Substitutions in a minibinder against a sensor histidine kinase/response regulator

The target is a sensor histidine kinase/response regulator from Zetaproteobacteria, possibly a single domain of it.

Target sequence: MSDYITEALQNRRVLIADDDTAVRKLLVKIMTKKGFDVTDAEDGKRALELYRHAAGGFDLLMTDICMPEMNGCDLIREIRRQDQCLPIIVVSGYADPDLVIEIEACNATLFEKPIDFRALYQCLDSLQSVGSN

Starting binder sequence: DEKRARREFLKDQLQRMFRELYRLTDLIKYYARRNKGGSPEARFVLRILKRFRIDIIEQFIEALDEFEEAEEE

This is the structural model for those sequences.
Amino acid sequence: MSDYITEALQNRRVLIADDDTAVRKLLVKIMTKKGFDVTDAEDGKRALELYRHAAGGFDLLMTDICMPEMNGCDLIREIRRQDQCLPIIVVSGYADPDLVIEIEACNATLFEKPIDFRALYQCLDSLQSVGSN
Amino acid sequence: DEKRARREFLKDQLQRMFRELYRLTDLIKYYARRNKGGSPEARFVLRILKRFRIDIIEQFIEALDEFEEAEEE
């Protein structure tokens, strides 16, 4: 009973990894308004640390590709070693066919910059609807 | 109706601002690299671009608030 009620009242948790402070803070505001409980990181190494130490885990990862310390592709590979089901959104300024294949092989959704805001909102709405089950 | 037209206008506005934010971010990264190379002109342009991006982010947040209110009605 209490576990069911607690689960139904919890906000969905998102981890955001982006090295541009202004863009990262805007994404935090966007995701917060969509009802997510947001954790952000300025690079992939910090994001991986936060992922590994988060009790209860995350419901979504949003990551840029080009980051210092650990790029987004490396981050995704490390997470997929332990978690095959976490929804992952990847943002890239350039997506050659090899990058697209790699991201799809990791079961992640690629958004090329400039991000299509309508498509992003549709994706987020679908993630929240499924999670309400 | 007028309510649907307002929502579509806000959606288009948000899309355009999001696109401009990413374009400005690319320009800022370009001039930040040139500034590390010691270009005084790059420093000046970089300050202007960063201020402009802040203004667009503020406008985006205001439009997003209005859009979210329209969605709930």
């Amino acid at each position: 009973m209490s576990d069911y009620i607690t689960e139904a009242l919890q906000n969905r948790r998102v981890l955001i990894a982006d090295d541009d402070t202004a863009v990262r803070k805007l994404l935090v505001k966007i995701m917060t308004k969509k009802g997510f409980d947001v954790t952000d990181a300025e690079d992939g190494k910090r994001a991986l640390e936060l992922y590994r130490h988060a009790a209860g885990g995350f419901d979504l990862l949003m990551t840029d590709i080009c980051m210092p310390e650990m790029n987004g592709c490396d981050l995704i590979r490390e997470i997929r070693r332990q978690d095959q089901c976490l929804p992952i959104i990847v943002v890239s300024g350039y997506a050659d066919p090899d990058l697209v294949i790699e991201i799809e092989a990791c079961n992640a959704t690629l958004f090329e910059k400039p991000i299509d805001f309508r498509a992003l909102y549709q994706c987020l709405d679908s993630l929240q609807s499924v999670g309400s089950n | 109706d007028e309510k649907r037209a307002r929502r579509e206008f806000l959606k288009d506005q948000l899309q355009r601002m999001f696109r401009e934010l990413y374009r400005l971010t690319d320009l800022i990264k370009y001039y930040a690299r040139r500034n590390k190379g010691g270009s005084p002109e790059a420093r000046f342009v970089l300050r202007i671009l960063k201020r402009f991006r802040i203004d667009i982010i503020e406008q985006f947040i205001e439009a997003l608030d209005e859009f979210e209110e329209a969605e709930e009605e």

Every structure and binding outcome here is a computed prediction, with no measurement behind it.

Thr25, in the binder's first helix, rests against the target's Asp20 and Val23. What is the predicted binding consequence of T25V? Reduced binding relative to the starting design, which remains the running best. Valine keeps both contacts, though the binder's Phe67 leaves the target's Tyr121. A hydroxyl may suit the charged Asp20 better than a methyl does, but the contacts do not settle the cause.

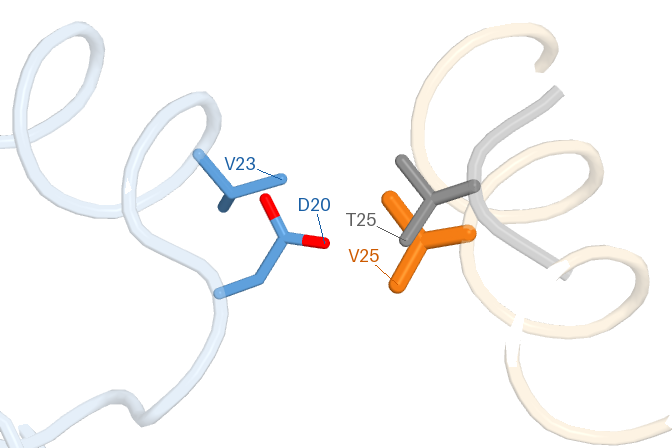
T25V beside the target's Asp20 and Val23, with the old side chain gray, the new one orange and target residues blue. Only one of the repeated predictions is pictured each time, with dashes for its possible hydrogen bonds; the text follows the consensus of the predictions, so the two can differ.

Ile57, in the binder's second helix, packs against the target's Ala22 and Leu26. Would I57Y be expected to give a better binder? No, a worse one. Tyrosine keeps Leu26 but loses Ala22, and the salt bridge to the target's Asp20 passes from the binder's Arg53 to its Lys29. The ring probably fits this helical surface less well than isoleucine.

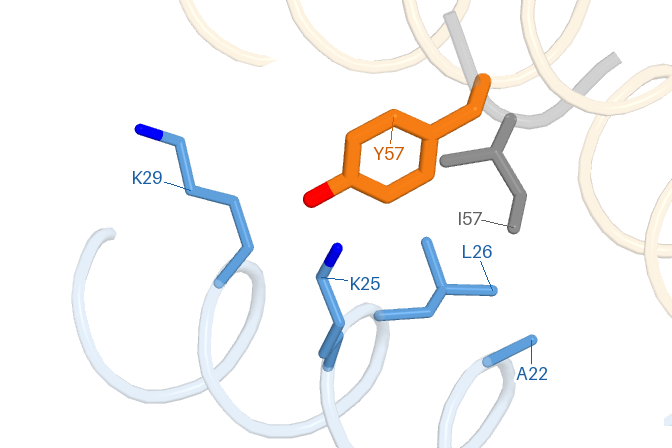
I57Y with the target's Ala22, Lys25, Leu26 and Lys29.

The binder's Lys29, in the first helix, lies near another positive charge, the target's Lys113. Is predicted binding tighter or looser after K29Q? Much looser. No reliable bound structure emerges. Removing a repulsion would ordinarily be expected to help, so the contacts leave this result unexplained.

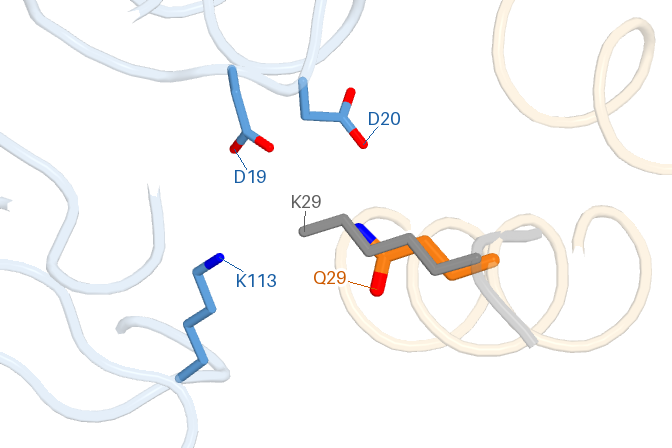
K29Q with the target's Asp19, Asp20 and Lys113.

The binder's Tyr22, in the first helix, lies against the target's Val23 and the loop residues Lys113, Pro114 and Ile115. What is the predicted effect of Y22L on binding? Strongly negative. The variant cannot be placed on the target with confidence. Leucine is shorter and lacks a flat ring, so it probably cannot span the gap between helix and loop.

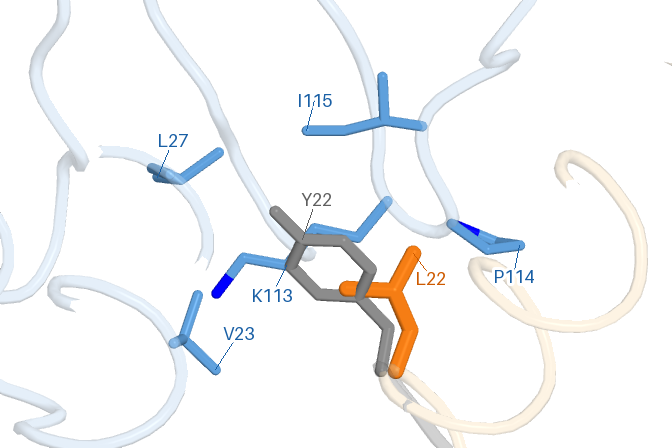
Y22L laid onto the earlier design's pose, with the target's Val23, Leu27, Lys113, Pro114 and Ile115.

Does K29W, which replaces the binder's lysine near the target's Lys113 with a large aromatic group, strengthen, weaken or preserve predicted binding? It weakens it greatly, by this estimate. The binding mode again becomes uncertain. Since glutamine fares similarly, bulk alone is an unlikely explanation, and the design at this stage may depend on the lysine in a way its contacts do not show.

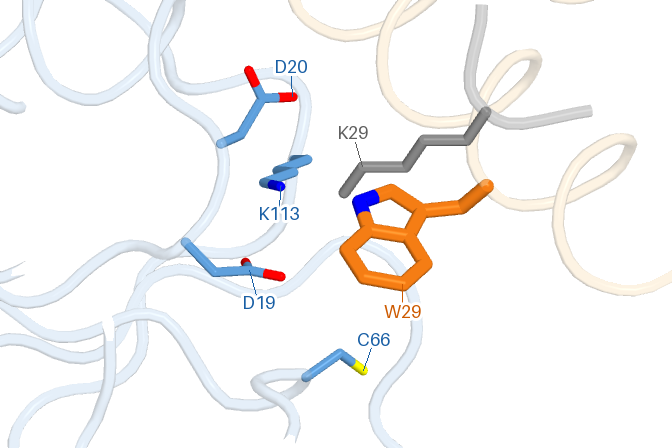
K29W with the target's Asp19, Asp20, Cys66 and Lys113.

Glu68, late in the binder's second helix, forms a hydrogen bond with the target's Tyr121. How is E68V predicted to affect binding? It enhances binding, and the variant becomes the running best. Valine only grazes the target's Lys33 and Tyr121, while the binder's Gln15 gains a hydrogen bond to the target's Arg118. The glutamate's bond is evidently dispensable, and shedding its charge may let the helices settle more favorably.

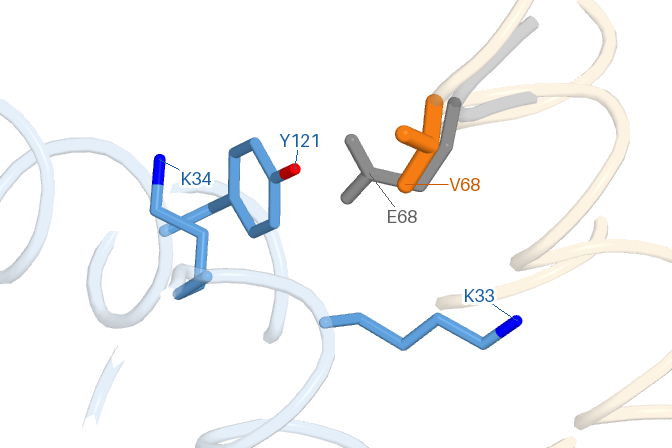
E68V with the target's Lys33, Lys34 and Tyr121.

In the running best, Ile57 still sits on the target's Ala22 and Leu26. Would adding I57F make a better binder, as modelled? No, a far worse one. Phenylalanine touches the target's Lys25 and Leu26 but loses Ala22, and the binder's Gln15 parts from the target's Arg118. Both rings tried here give up Ala22, which suggests that the site prefers a compact aliphatic side chain.

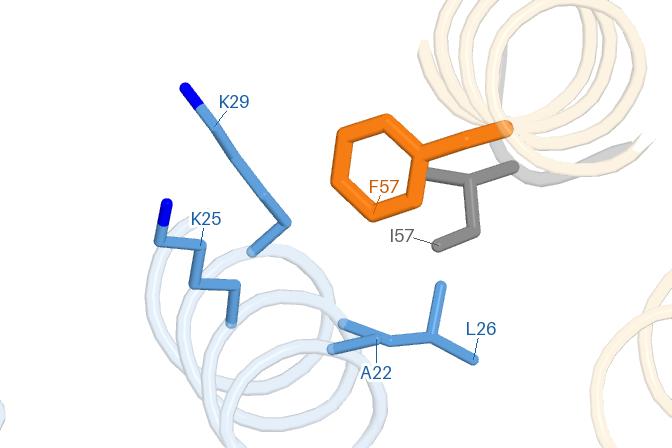
I57F with the target's Ala22, Lys25, Leu26 and Lys29.

Arg53, in the binder's second helix, makes a salt bridge with Asp20 in a target loop. Should binding be tighter or looser after R53E? Far looser, according to the prediction. No dependable complex is obtained. Reversing the charge removes the attraction and would bring two carboxylates together, a likely reason for so large a loss.

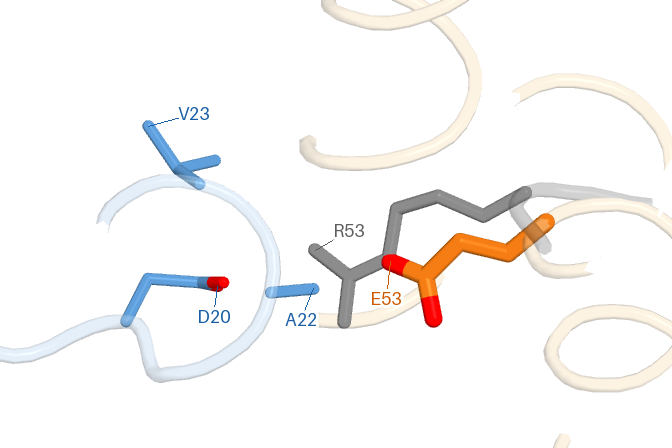
R53E laid onto the earlier design's pose, with the target's Asp20, Ala22 and Val23.

The binder's Phe60, in the second helix, nestles against the target's Leu26, Ile30 and Phe117. What effect is F60Y computed to have on binding? A strongly negative one. The variant's position on the target is left in doubt. Tyrosine adds only a hydroxyl, but among these nonpolar side chains that group probably finds neither room nor a hydrogen-bond partner.

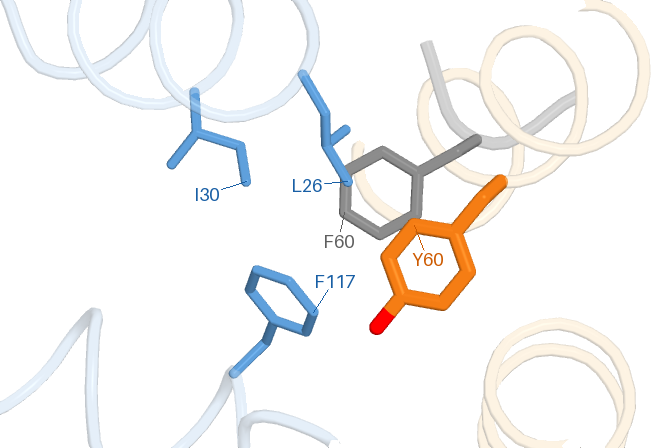
F60Y with the target's Leu26, Ile30 and Phe117.

Asp65, in the binder's second helix, pairs with the target's Lys33 in a salt bridge. By the best estimate, does D65W strengthen, weaken or preserve binding? It weakens predicted binding severely. No trustworthy arrangement of the two proteins is found. Tryptophan cannot form the salt bridge and is much bulkier, and this trial cannot separate those two possible causes.

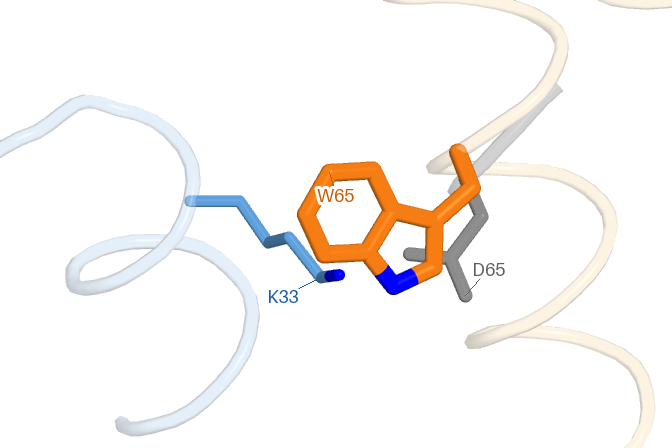
D65W laid onto the earlier design's pose, with the target's Lys33.

F60M puts a flexible chain in place of the binder ring that meets the target's Leu26, Ile30 and Phe117. What is the predicted consequence? Reduced binding, though less severely than with tyrosine. Methionine retains only Leu26, and the binder's Gln15 loses its hold on the target's Arg118. The site seems to need a side chain that is both nonpolar and broad enough to fill it.

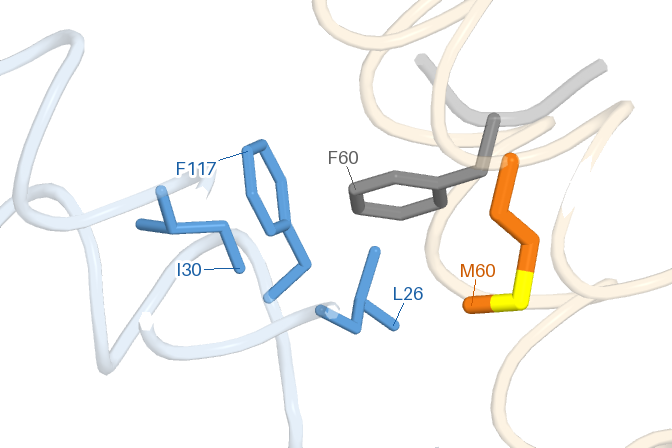
F60M with the target's Leu26, Ile30 and Phe117.

Arg19, in the binder's first helix, leans on the target's Pro114. Would R19N be expected to improve on the running best? Yes, it gives a better predicted binder and is carried forward alongside E68V. Asparagine keeps the Pro114 contact. The binder's Gln15 moves off the target's Arg118, packs against Asp116 and forms hydrogen bonds to the backbone of Ile115 and Phe117. A shorter, neutral neighbor may make it easier for Gln15 to reach this stretch of backbone.

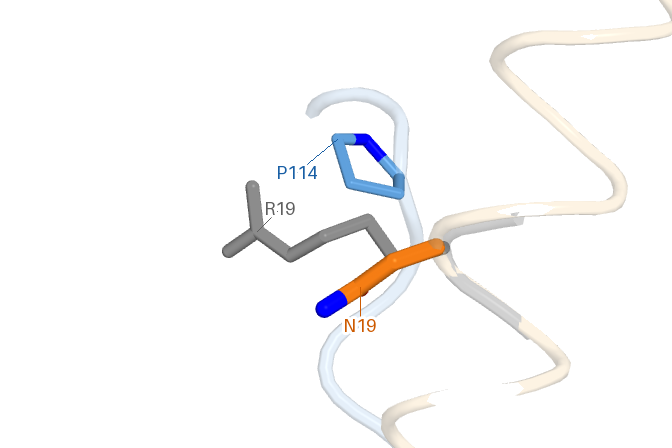
R19N beside the target's Pro114.

The binder's Leu21, in the first helix, now only brushes the target's Leu26. Is modelled binding tighter or looser after L21F? Looser. Phenylalanine reaches the target's Ala22, Val23 and Leu26, but at the other end of the interface the binder's Phe67 loses the target's Phe117. The larger ring may tilt the binder, so that added local contact costs it a better overall fit.

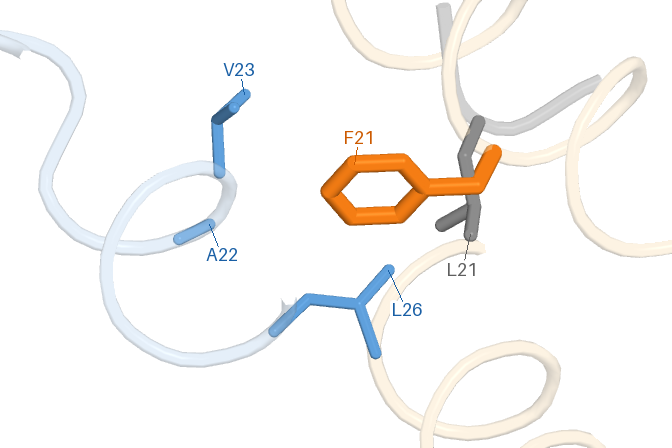
L21F with the target's Ala22, Val23 and Leu26.

Lys11, in the binder's first helix, lies against the target's Arg118, which is also positive. What is the predicted effect of K11L on binding? Favorable, and the running best becomes E68V+R19N+K11L. Leucine packs against the target's Phe117. Trading a repulsion for a nonpolar contact probably accounts for the gain, even though the binder's Asp12 loses its salt bridge to Arg118 and its Arg7 now lies near that same target residue.

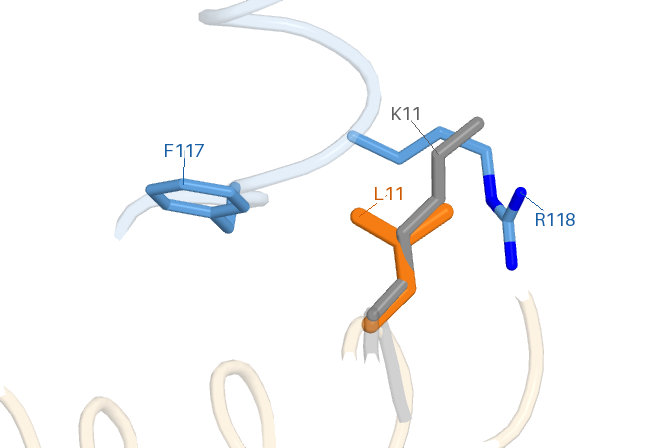
K11L with the target's Phe117 and Arg118.

The binder's Lys29 remains close to the target's Lys113. Made in the present running best, does K29Q strengthen, weaken or preserve predicted binding? It roughly preserves it, by this estimate, and is not adopted. Glutamine makes only glancing contact with the target's Asp20. The same substitution was very damaging in the starting design, so the three adopted since then may together have made the binder less dependent on this lysine.

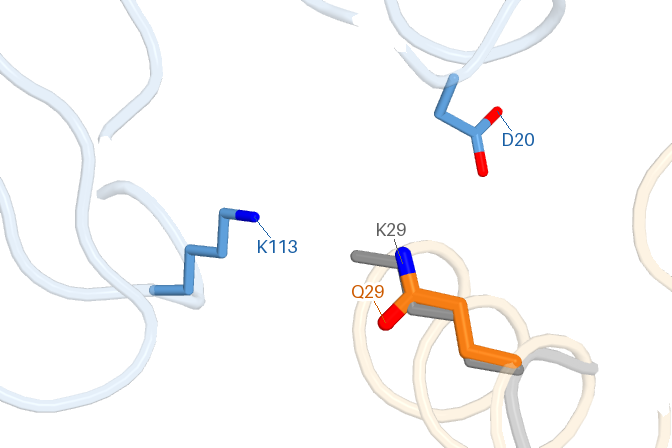
K29Q with the target's Asp20 and Lys113.

R53I puts a nonpolar side chain where the binder's arginine bridges to the target's Asp20. What does the prediction say about binding? It is greatly reduced. Isoleucine just skims the target's Ala22, and new packing by the binder's Phe18 and Leu21 does not compensate. A neutral replacement is costly just as an acidic one is, which points to the salt bridge itself as important.

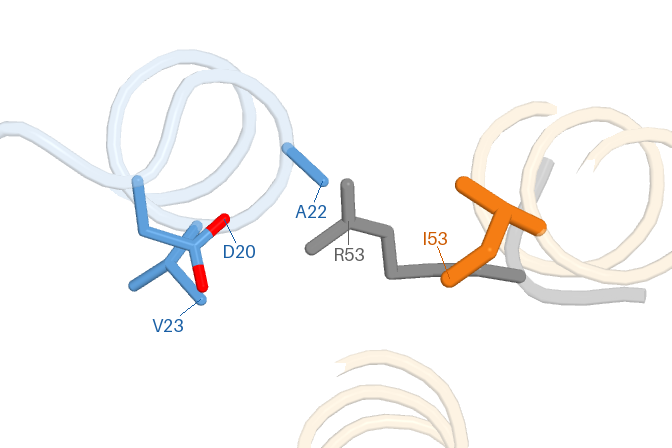
R53I with the target's Asp20, Ala22 and Val23.

Val45, in the binder's second helix, has no lasting contact with the target. Would V45I give a better predicted binder? No, a roughly equivalent one, and the running best stands. Isoleucine also stays clear of the target, so little change from this conservative substitution is unsurprising.

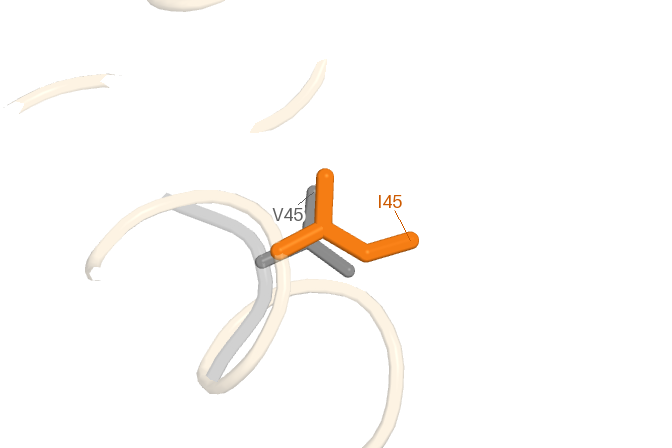
V45I, with no target residue close enough to be drawn.

Leu64, in the binder's second helix, packs against the target's Ile30 and Lys33. Is binding expected to be tighter or looser after L64D? Looser. Aspartate forms a hydrogen bond with the target's Tyr121 but gives up the leucine's packing. The binder's Phe18 also loses the target's Ile30, and its Tyr22 loses Lys113. The new bond probably cannot repay the cost of putting a charge beside a nonpolar patch.

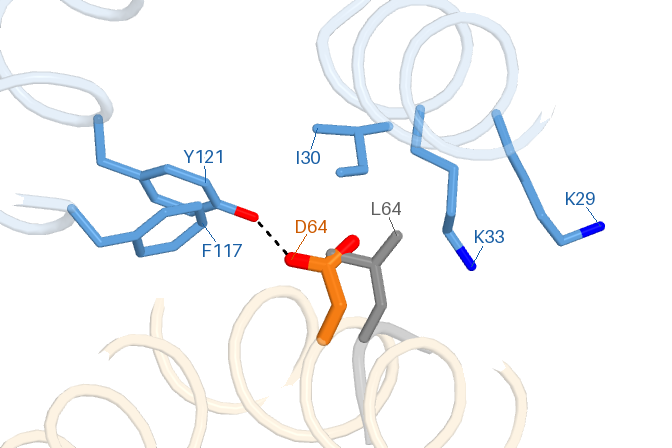
L64D with the target's Lys29, Ile30, Lys33, Phe117 and Tyr121.

The best design overall is E68V+R19N+K11L, predicted to bind far better than the starting design, with a confidently modelled interface.

Final binder sequence: DEKRARREFLLDQLQRMFNELYRLTDLIKYYARRNKGGSPEARFVLRILKRFRIDIIEQFIEALDEFVEAEEE

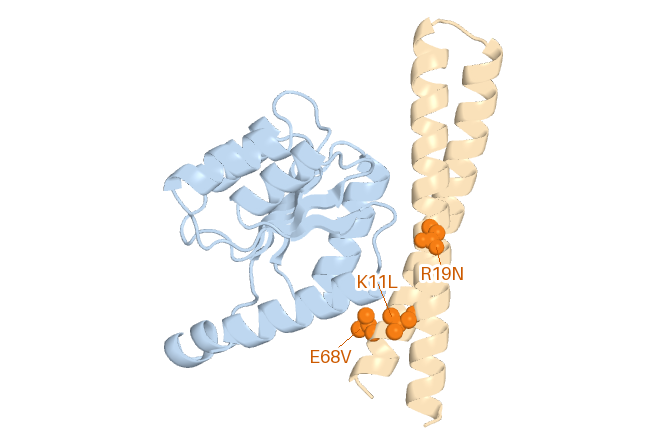
The whole final complex, with the target pale blue, the binder pale orange and the side chains that differ from the start as orange spheres.

For this target, the predictions favor a closely fitted nonpolar center over its Ala22, Leu26, Ile30 and Phe117. On the binder, that means a compact isoleucine at 57, phenylalanine at 60, leucine at 11 and 64, and tyrosine at 22 reaching the target's Lys113 to Ile115 loop. The binder's Leu14, Phe18, Ile61 and Phe67 also contribute packing, though none was varied.

Around that center, the predictions favor Arg53 opposite the target's Asp20 and Asp65 opposite its Lys33. They prefer a short, neutral asparagine at binder position 19, with Gln15 bonding to the target's backbone, along with valine over glutamate at 68 and threonine over valine at 25. The need for lysine at binder position 29 depends on the rest of the design.

The computed outcomes argue against aromatic rings at binder positions 21 and 57, leucine at 22, an added hydroxyl or a slimmer chain at 60, a negative charge at 64, lysine at 11 beside the target's Arg118, and giving up the salt bridges at 53 and 65.